# Redesigning a minibinder against 4-oxalocrotonate tautomerase

A proline sits just after the first methionine of 4-oxalocrotonate tautomerase, at the position this enzyme family uses for catalysis. Our target is the Spirochaetota version, and the site runs from that proline along a strand and across a neighbouring helix.

Target sequence: MPVIRISMAPTNAEVKKELIERVTAEAIAVTGVPAIEFTTFIEEYPYDNIGRAGMTMVDYRASLSK

Starting design: DEFEFEDEDERLEELVEELLKEFMRRLAKVLPRLPIKSIKFEFKANEDDYEIVIVITPKKDDGDPPVKLEFSLDRDDFERMIKRLKEED

Structure prediction before any mutation:
């Protein structure tokens, strides 16, 4: 049973729907595994839960804006 | 003796490269609908399955993190996929 995990910053339901549909379609085409066998998880991480350069993403983005 | 292990590693690397090229080709057909700057691929062989890790960097330059896709196949599904890729060659 193929598993797809998508880790990303928060987004709207329409983007998530399109990601699941599009990524799964291409994975089916490559693998030949039927659609029914795929499971996809979208893991949205709040910016406080995302780290970049040793900082939270909140702090990191603040450092870029100077 | 170590000769045998080196042959298997090179074969696995060739299969992984073929897999990544095909997946890249397919994603490229879909990706123009998303503003994407770059795509990176990684392959990892575990005891029970294979993982393909895809990191998609969006064109937006606001410091947002990349989107990470992790795709896991058990060994049977992986072998099925490789067989398909060879047949389309």
């Amino acid at each position: 049973m193929p598993v797809i995990r998508i880790s990303m910053a928060p987004t709207n339901a329409e983007v998530k729907k399109e990601l699941i549909e599009r990524v799964t379609a291409e994975a089916i085409a490559v693998t030949g595994v039927p659609a029914i066998e795929f499971t996809t998880f979208i893991e949205e991480y709040p910016y406080d839960n995302i780290g970049r350069a040793g900082m939270t993403m909140v702090d990191y983005r603040a450092s870029l804006s100077k | 003796d170590e000769f045998e292990f080196e042959d298997e590693d090179e074969r696995l690397e060739e299969l992984v490269e073929e897999l990544l090229k095909e997946f890249m080709r397919r994603l490229a057909k879909v990706l123009p609908r998303l503003p994407i700057k770059s795509i990176k691929f990684e392959f990892k062989a575990n005891e029970d399955d294979y993982e393909i890790v895809i990191v998609i960097t969006p064109k937006k330059d606001d410091g947002d993190p990349p989107v990470k896709l992790e795709f896991s196949l058990d060994r049977d599904d992986f072998e099925r996929m490789i067989k398909r890729l060879k047949e389309e060659d």

The 89-residue minibinder pairs its third strand with the target's strand and rests its two helices nearby. All structures and binding effects here are computed predictions, not measurements. Each mutant is made from the best design so far and compared with it. Residues belong to the binder unless marked as the target's.

## D64W + M81V

What happens with tryptophan in a loop and valine in the second helix?

Prediction: the mutant scores below the starting design, and the model cannot place it reliably. Originally, D64 forms a salt bridge with target R61, and M81 lies against target V30 and T31. Losing the charge or shortening the hydrophobic side chain could each be responsible.

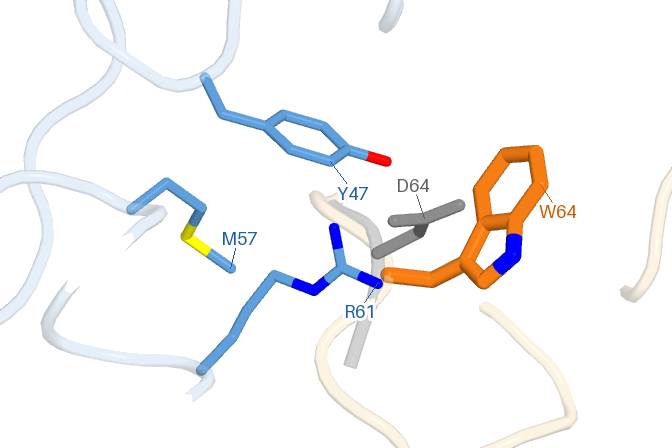
D64W near target Y47, M57 and R61, with the old side chain gray, the new one orange and target residues blue. The close-ups each come from a single predicted structure, whose polar contacts are dashed; some don't hold up in repeat predictions, and the text doesn't count them.

## L69A

How does alanine do in place of a leucine on the third strand?

Prediction: it binds worse, with no dependable placement. L69 reaches target I6 and V23, linking the target's strand and helix. A methyl group is probably too short to fill that hydrophobic space.

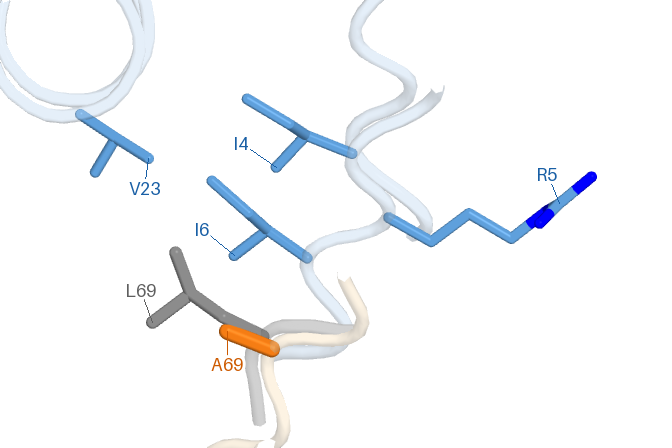
L69A with target I4, R5, I6 and V23.

## R80E

What does reversing a charge on the second helix do?

Prediction: the mutant is less likely to bind, and its position is uncertain. R80 only grazes target V33, P34 and E37, but glutamate would bring another negative charge to where D77 already sits near target E37. Repulsion is a plausible cause.

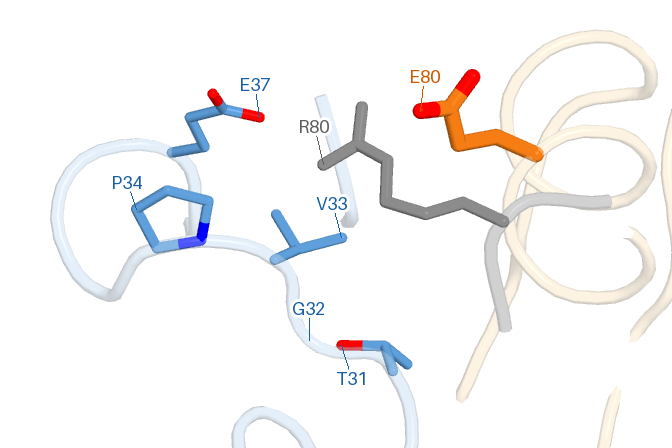
R80E, laid onto the earlier design's pose, with target T31, G32, V33, P34 and E37.

## F71M

How does methionine compare with phenylalanine on the third strand?

Prediction: F71M scores above the starting design and becomes the best design so far. The ring touches target P2, I4, A27, T31 and F38, whereas methionine keeps only target I4, and F23 gains contact with target E26. A flexible chain may fit this hydrophobic pocket more comfortably, even with fewer neighbours.

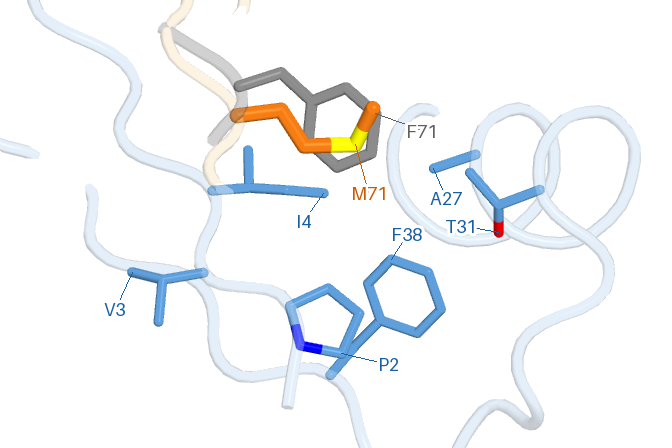
F71M among target P2, V3, I4, A27, T31 and F38.

## S72V

What about valine for the serine next door?

Prediction: it binds better, and S72V is carried forward. Both residues make a backbone hydrogen bond with target V3, while D77 now also leans on target M1. Valine favors strand geometry, so it may steady the existing pairing.

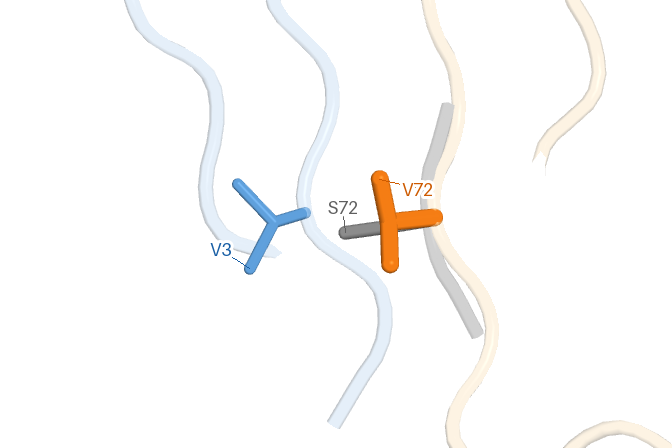
S72V beside target V3.

## L27M + K68N

What follows from methionine in the first helix and asparagine on the third strand?

Prediction: the pair scores below the best design so far. M27 keeps leucine's contact with target V23 and adds target E26, and N68 retains the backbone bond to target S7. The nearby loop shifts: target R61 trades its salt bridge with D64 for a backbone bond with G63, and P66 replaces P65 against target I50. Neither replacement can be singled out.

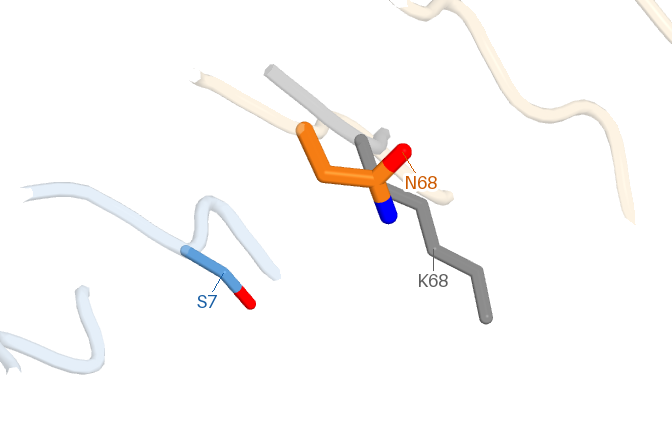
K68N beside target S7.

## M71F

With V72 in place, how does phenylalanine fare back at position 71?

Prediction: it binds worse, so methionine stays. M71 here touches target I4 and T31. The ring touches target I4 and V23 instead, and D77 no longer leans on target M1. The preference for methionine holds in both backgrounds, suggesting that the pocket suits a slimmer side chain.

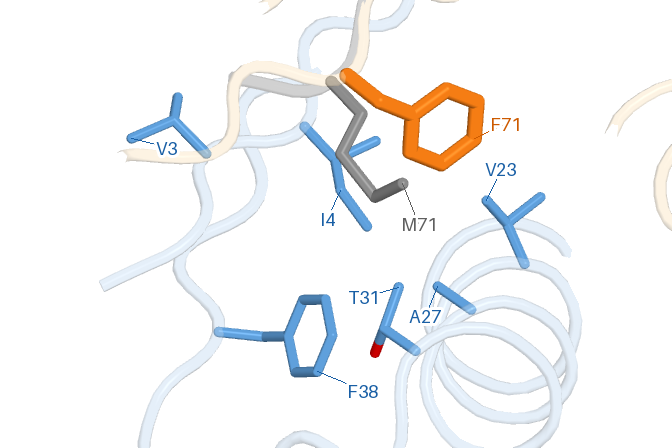
M71F among target V3, I4, V23, A27, T31 and F38.

## L85Q

What does a polar residue do late in the second helix?

Prediction: the mutant scores about level and is not kept. Neither leucine nor glutamine makes a lasting contact with the target, which probably explains the indifference.

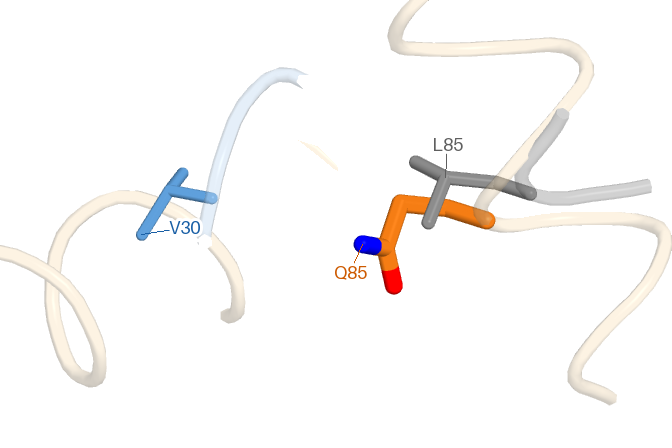
L85Q with target V30.

## V30A + L73V

What happens when hydrophobic residues shrink in the first helix and the third strand?

Prediction: the mutant is less likely to bind. V30 lies against target R22 and E26, while A30 keeps target E26 and makes a backbone hydrogen bond to target R22. L73 covers target P2 and T31, but V73 only brushes the proline. Thinner packing may be the cost, though its share at each position is unknown.

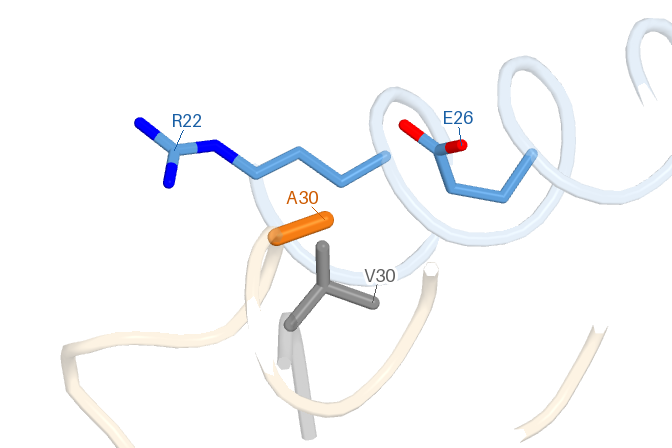
V30A with target R22 and E26.

## R84N

How does asparagine compare with arginine on the second helix?

Prediction: there is little difference, and R84 stays. Arginine rests on target G32. Asparagine does too, adding contact with target T31 and hydrogen bonds to the backbone of target A29 and V30. These may bring little because water can already satisfy such exposed groups.

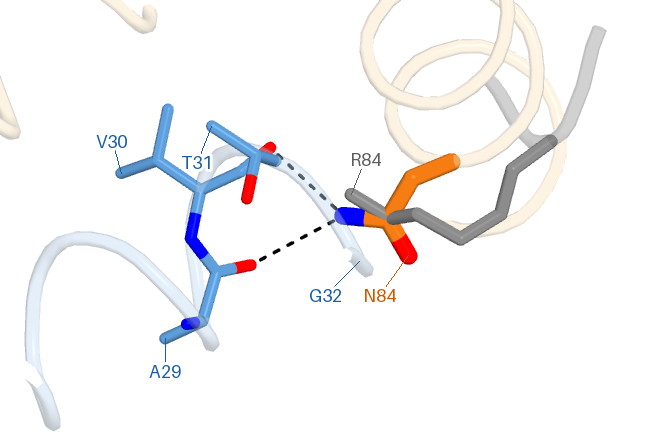
R84N with target A29, V30, T31 and G32.

## E70I + R84L

What if two charged residues, one on the strand and one on the second helix, turn hydrophobic?

Prediction: the pair scores about the same and is set aside. I70 keeps glutamate's backbone bond to target R5. L84 only skims target A29 through G32, where arginine rested on the glycine. Neither charge appears essential, unless opposing effects cancel.

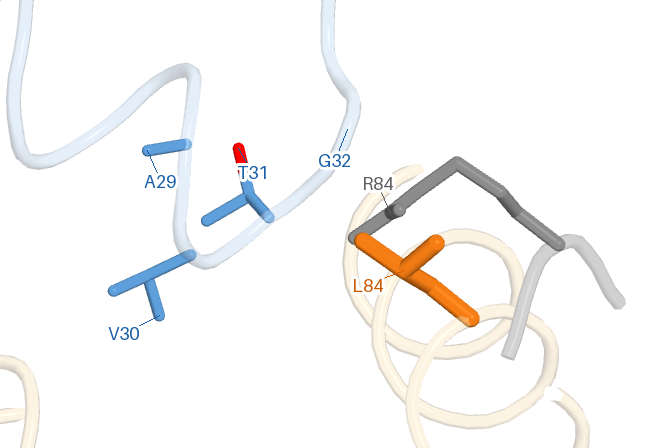
R84L with target A29, V30, T31 and G32.

## L27Q

How does glutamine do in place of leucine in the first helix?

Prediction: it binds far worse. L27 presses against target V23, whereas Q27 loses that contact and merely grazes target E26. D77 also slips off the side of target M1. A polar amide probably suits this hydrophobic seam poorly, and may disturb the binder's own packing.

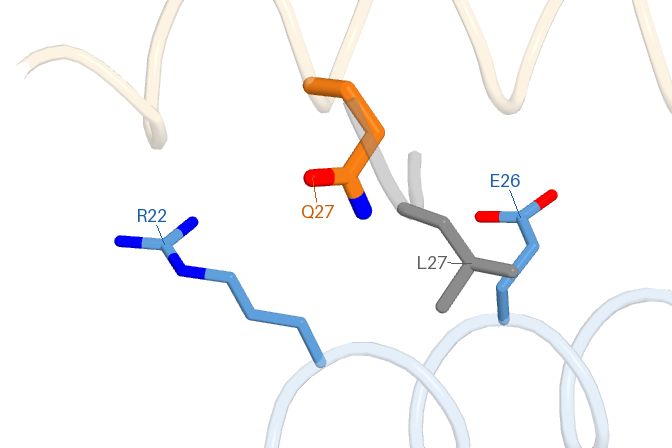
L27Q, with the old binder laid onto the new pose, near target R22 and E26.

## L69E + R84K

What comes of glutamate on the third strand together with lysine on the second helix?

Prediction: the mutant scores far below the best design so far, and the model finds no convincing arrangement. L69 had been nestled among target I4, I6 and V23, with R84 on target G32. Burying a charge at 69 is the likelier culprit, since alanine also costs there and position 84 tolerates other residues, but this pair cannot prove it.

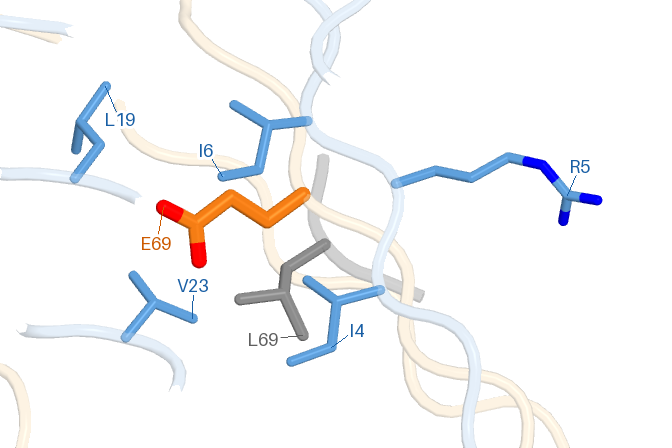
L69E among target I4, R5, I6, L19 and V23.

## E70M

What does methionine alone do at strand position 70?

Prediction: binding is essentially unchanged, so E70 remains. The backbone bond to target R5 persists, as it does with isoleucine, suggesting that this position works through its main chain. D77 stops leaning on target M1 here too, so that loss alone is a weak explanation for other outcomes.

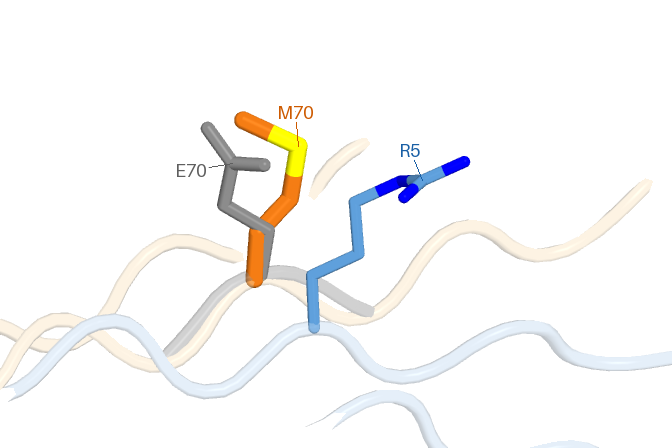
E70M beside target R5.

## F23L + D62M

How do leucine in the first helix and methionine in the loop fare together?

Prediction: the pair scores above the best design so far and takes its place. L23 touches the same target E26, A27 and V30 as phenylalanine. D62 rested on target L64, while M62 only brushes target R61 and L64. The contacts do not explain the gain or show which replacement supplies it.

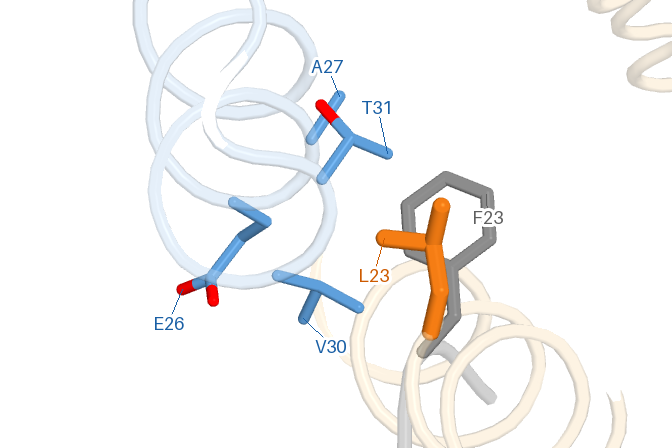
F23L against target E26, A27, V30 and T31.

## L23A + G63Q

What happens with alanine at position 23 and glutamine for the loop's glycine?

Prediction: this mutant is far less likely to bind. A23 gives up leucine's hold on target E26 and A27 and hardly reaches target V30. Q63 loses glycine's backbone bond to target R61, only skimming target M57, R61 and L64. Both lost packing and a less flexible loop could contribute.

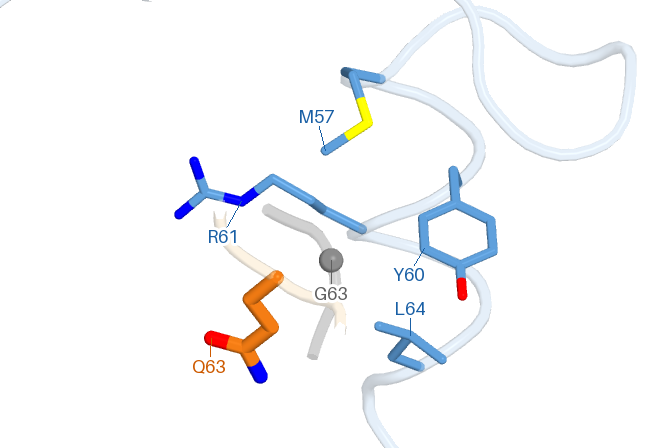
G63Q near target M57, Y60, R61 and L64.

## L34F + V67I

What do larger hydrophobic residues do in the loop after the first helix and on the third strand?

Prediction: the mutant binds better, and both replacements are carried forward. Position 34 has no lasting target contact before or after. V67 lies against target M8, whereas I67 lightly touches target I6, S7 and M8, and the salt bridge from D64 to target R61 disappears. The contacts offer no explanation, though better packing within the binder is possible.

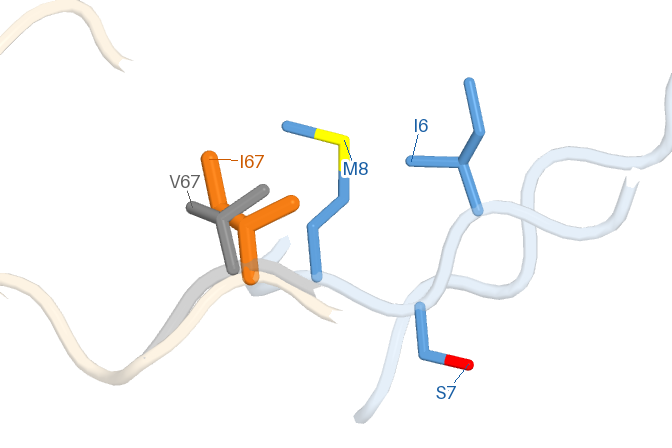
V67I with target I6, S7 and M8.

## D77Q

What if a neutral glutamine replaces an aspartate on the second helix?

Prediction: D77Q scores far below the best design so far. Aspartate sits close to the like-charged target E37, but hydrogen-bonds to the backbone of target M1. Glutamine still touches target M1 and P2, adds target V33 and bonds to target E37, yet loses that backbone bond. Anchoring the target's amino terminus, which can carry a positive charge, seems to outweigh any repulsion.

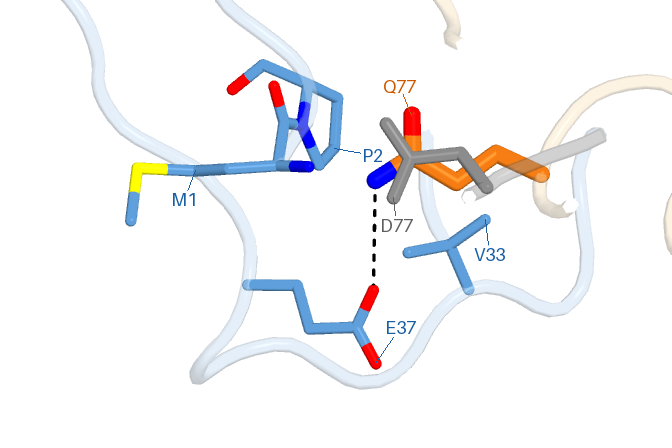
D77Q with target M1, P2, V33 and E37.

## G63A

What does adding one methyl group to the loop's glycine do?

Prediction: it binds worse, so glycine stays. A63 keeps the backbone bond to target R61 and adds packing against it, while the binder's L19 gains contact with target V30. Those contacts do not account for the drop. The loop may need a backbone shape that comes most easily to glycine.

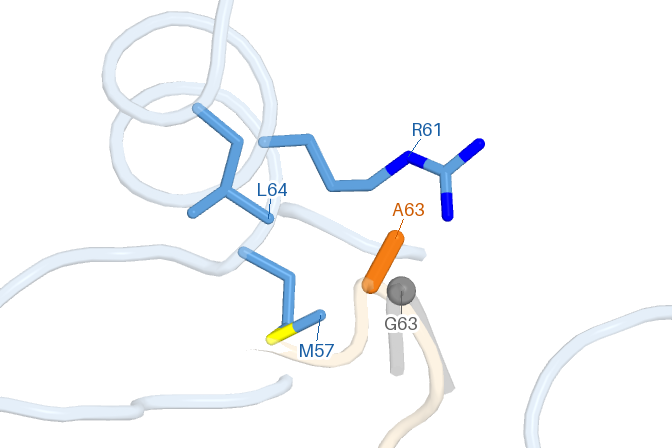
G63A near target M57, R61 and L64.

## What the target wants from a binder

The best design overall carries F23L + L34F + D62M + V67I + F71M + S72V. It is predicted to bind far better than the start, with a confidently modelled interface.

Final design: DEFEFEDEDERLEELVEELLKELMRRLAKVLPRFPIKSIKFEFKANEDDYEIVIVITPKKDMGDPPIKLEMVLDRDDFERMIKRLKEED

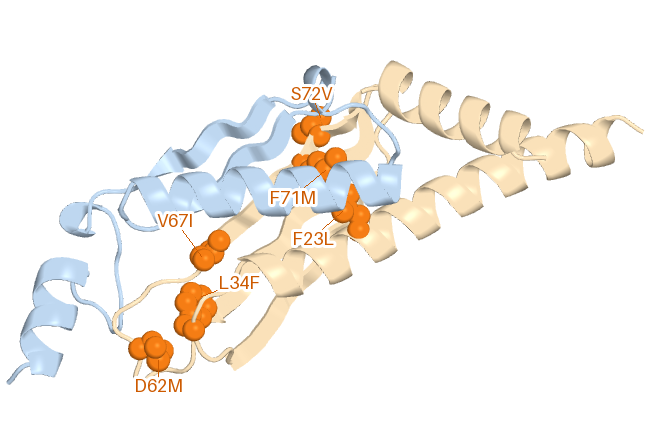
The final complex, with the target pale blue, the binder pale orange and side chains that differ from the start as orange spheres.

The predictions favor a strand that pairs through the backbone of K68, E70 and V72 with target S7, R5 and V3. Position 70 accepts varied side chains, while 72 does better with valine than serine. Between them, L69 fills the space among target I4, I6 and V23, and position 71 prefers flexible methionine to phenylalanine against target I4.

Along the target's helix, the model favors hydrophobic side chains at L23 and L27, covering target V23, E26, A27 and V30. At the target's amino end, it favors aspartate at 77, bonded to target M1, and arginine at 80, which forms a salt bridge with target E37 in the final design. Glycine suits position 63 beside target R61, and positions 84 and 85 appear tolerant.

The single replacements to avoid, by these predictions, are alanine at 69 or 63, glutamine at 27 or 77, and glutamate at 80. Paired replacements also argue, less directly, against a charge at 69 and against shrinking L23, V30 or L73. Extra contacts alone are a poor guide to predicted binding at this site.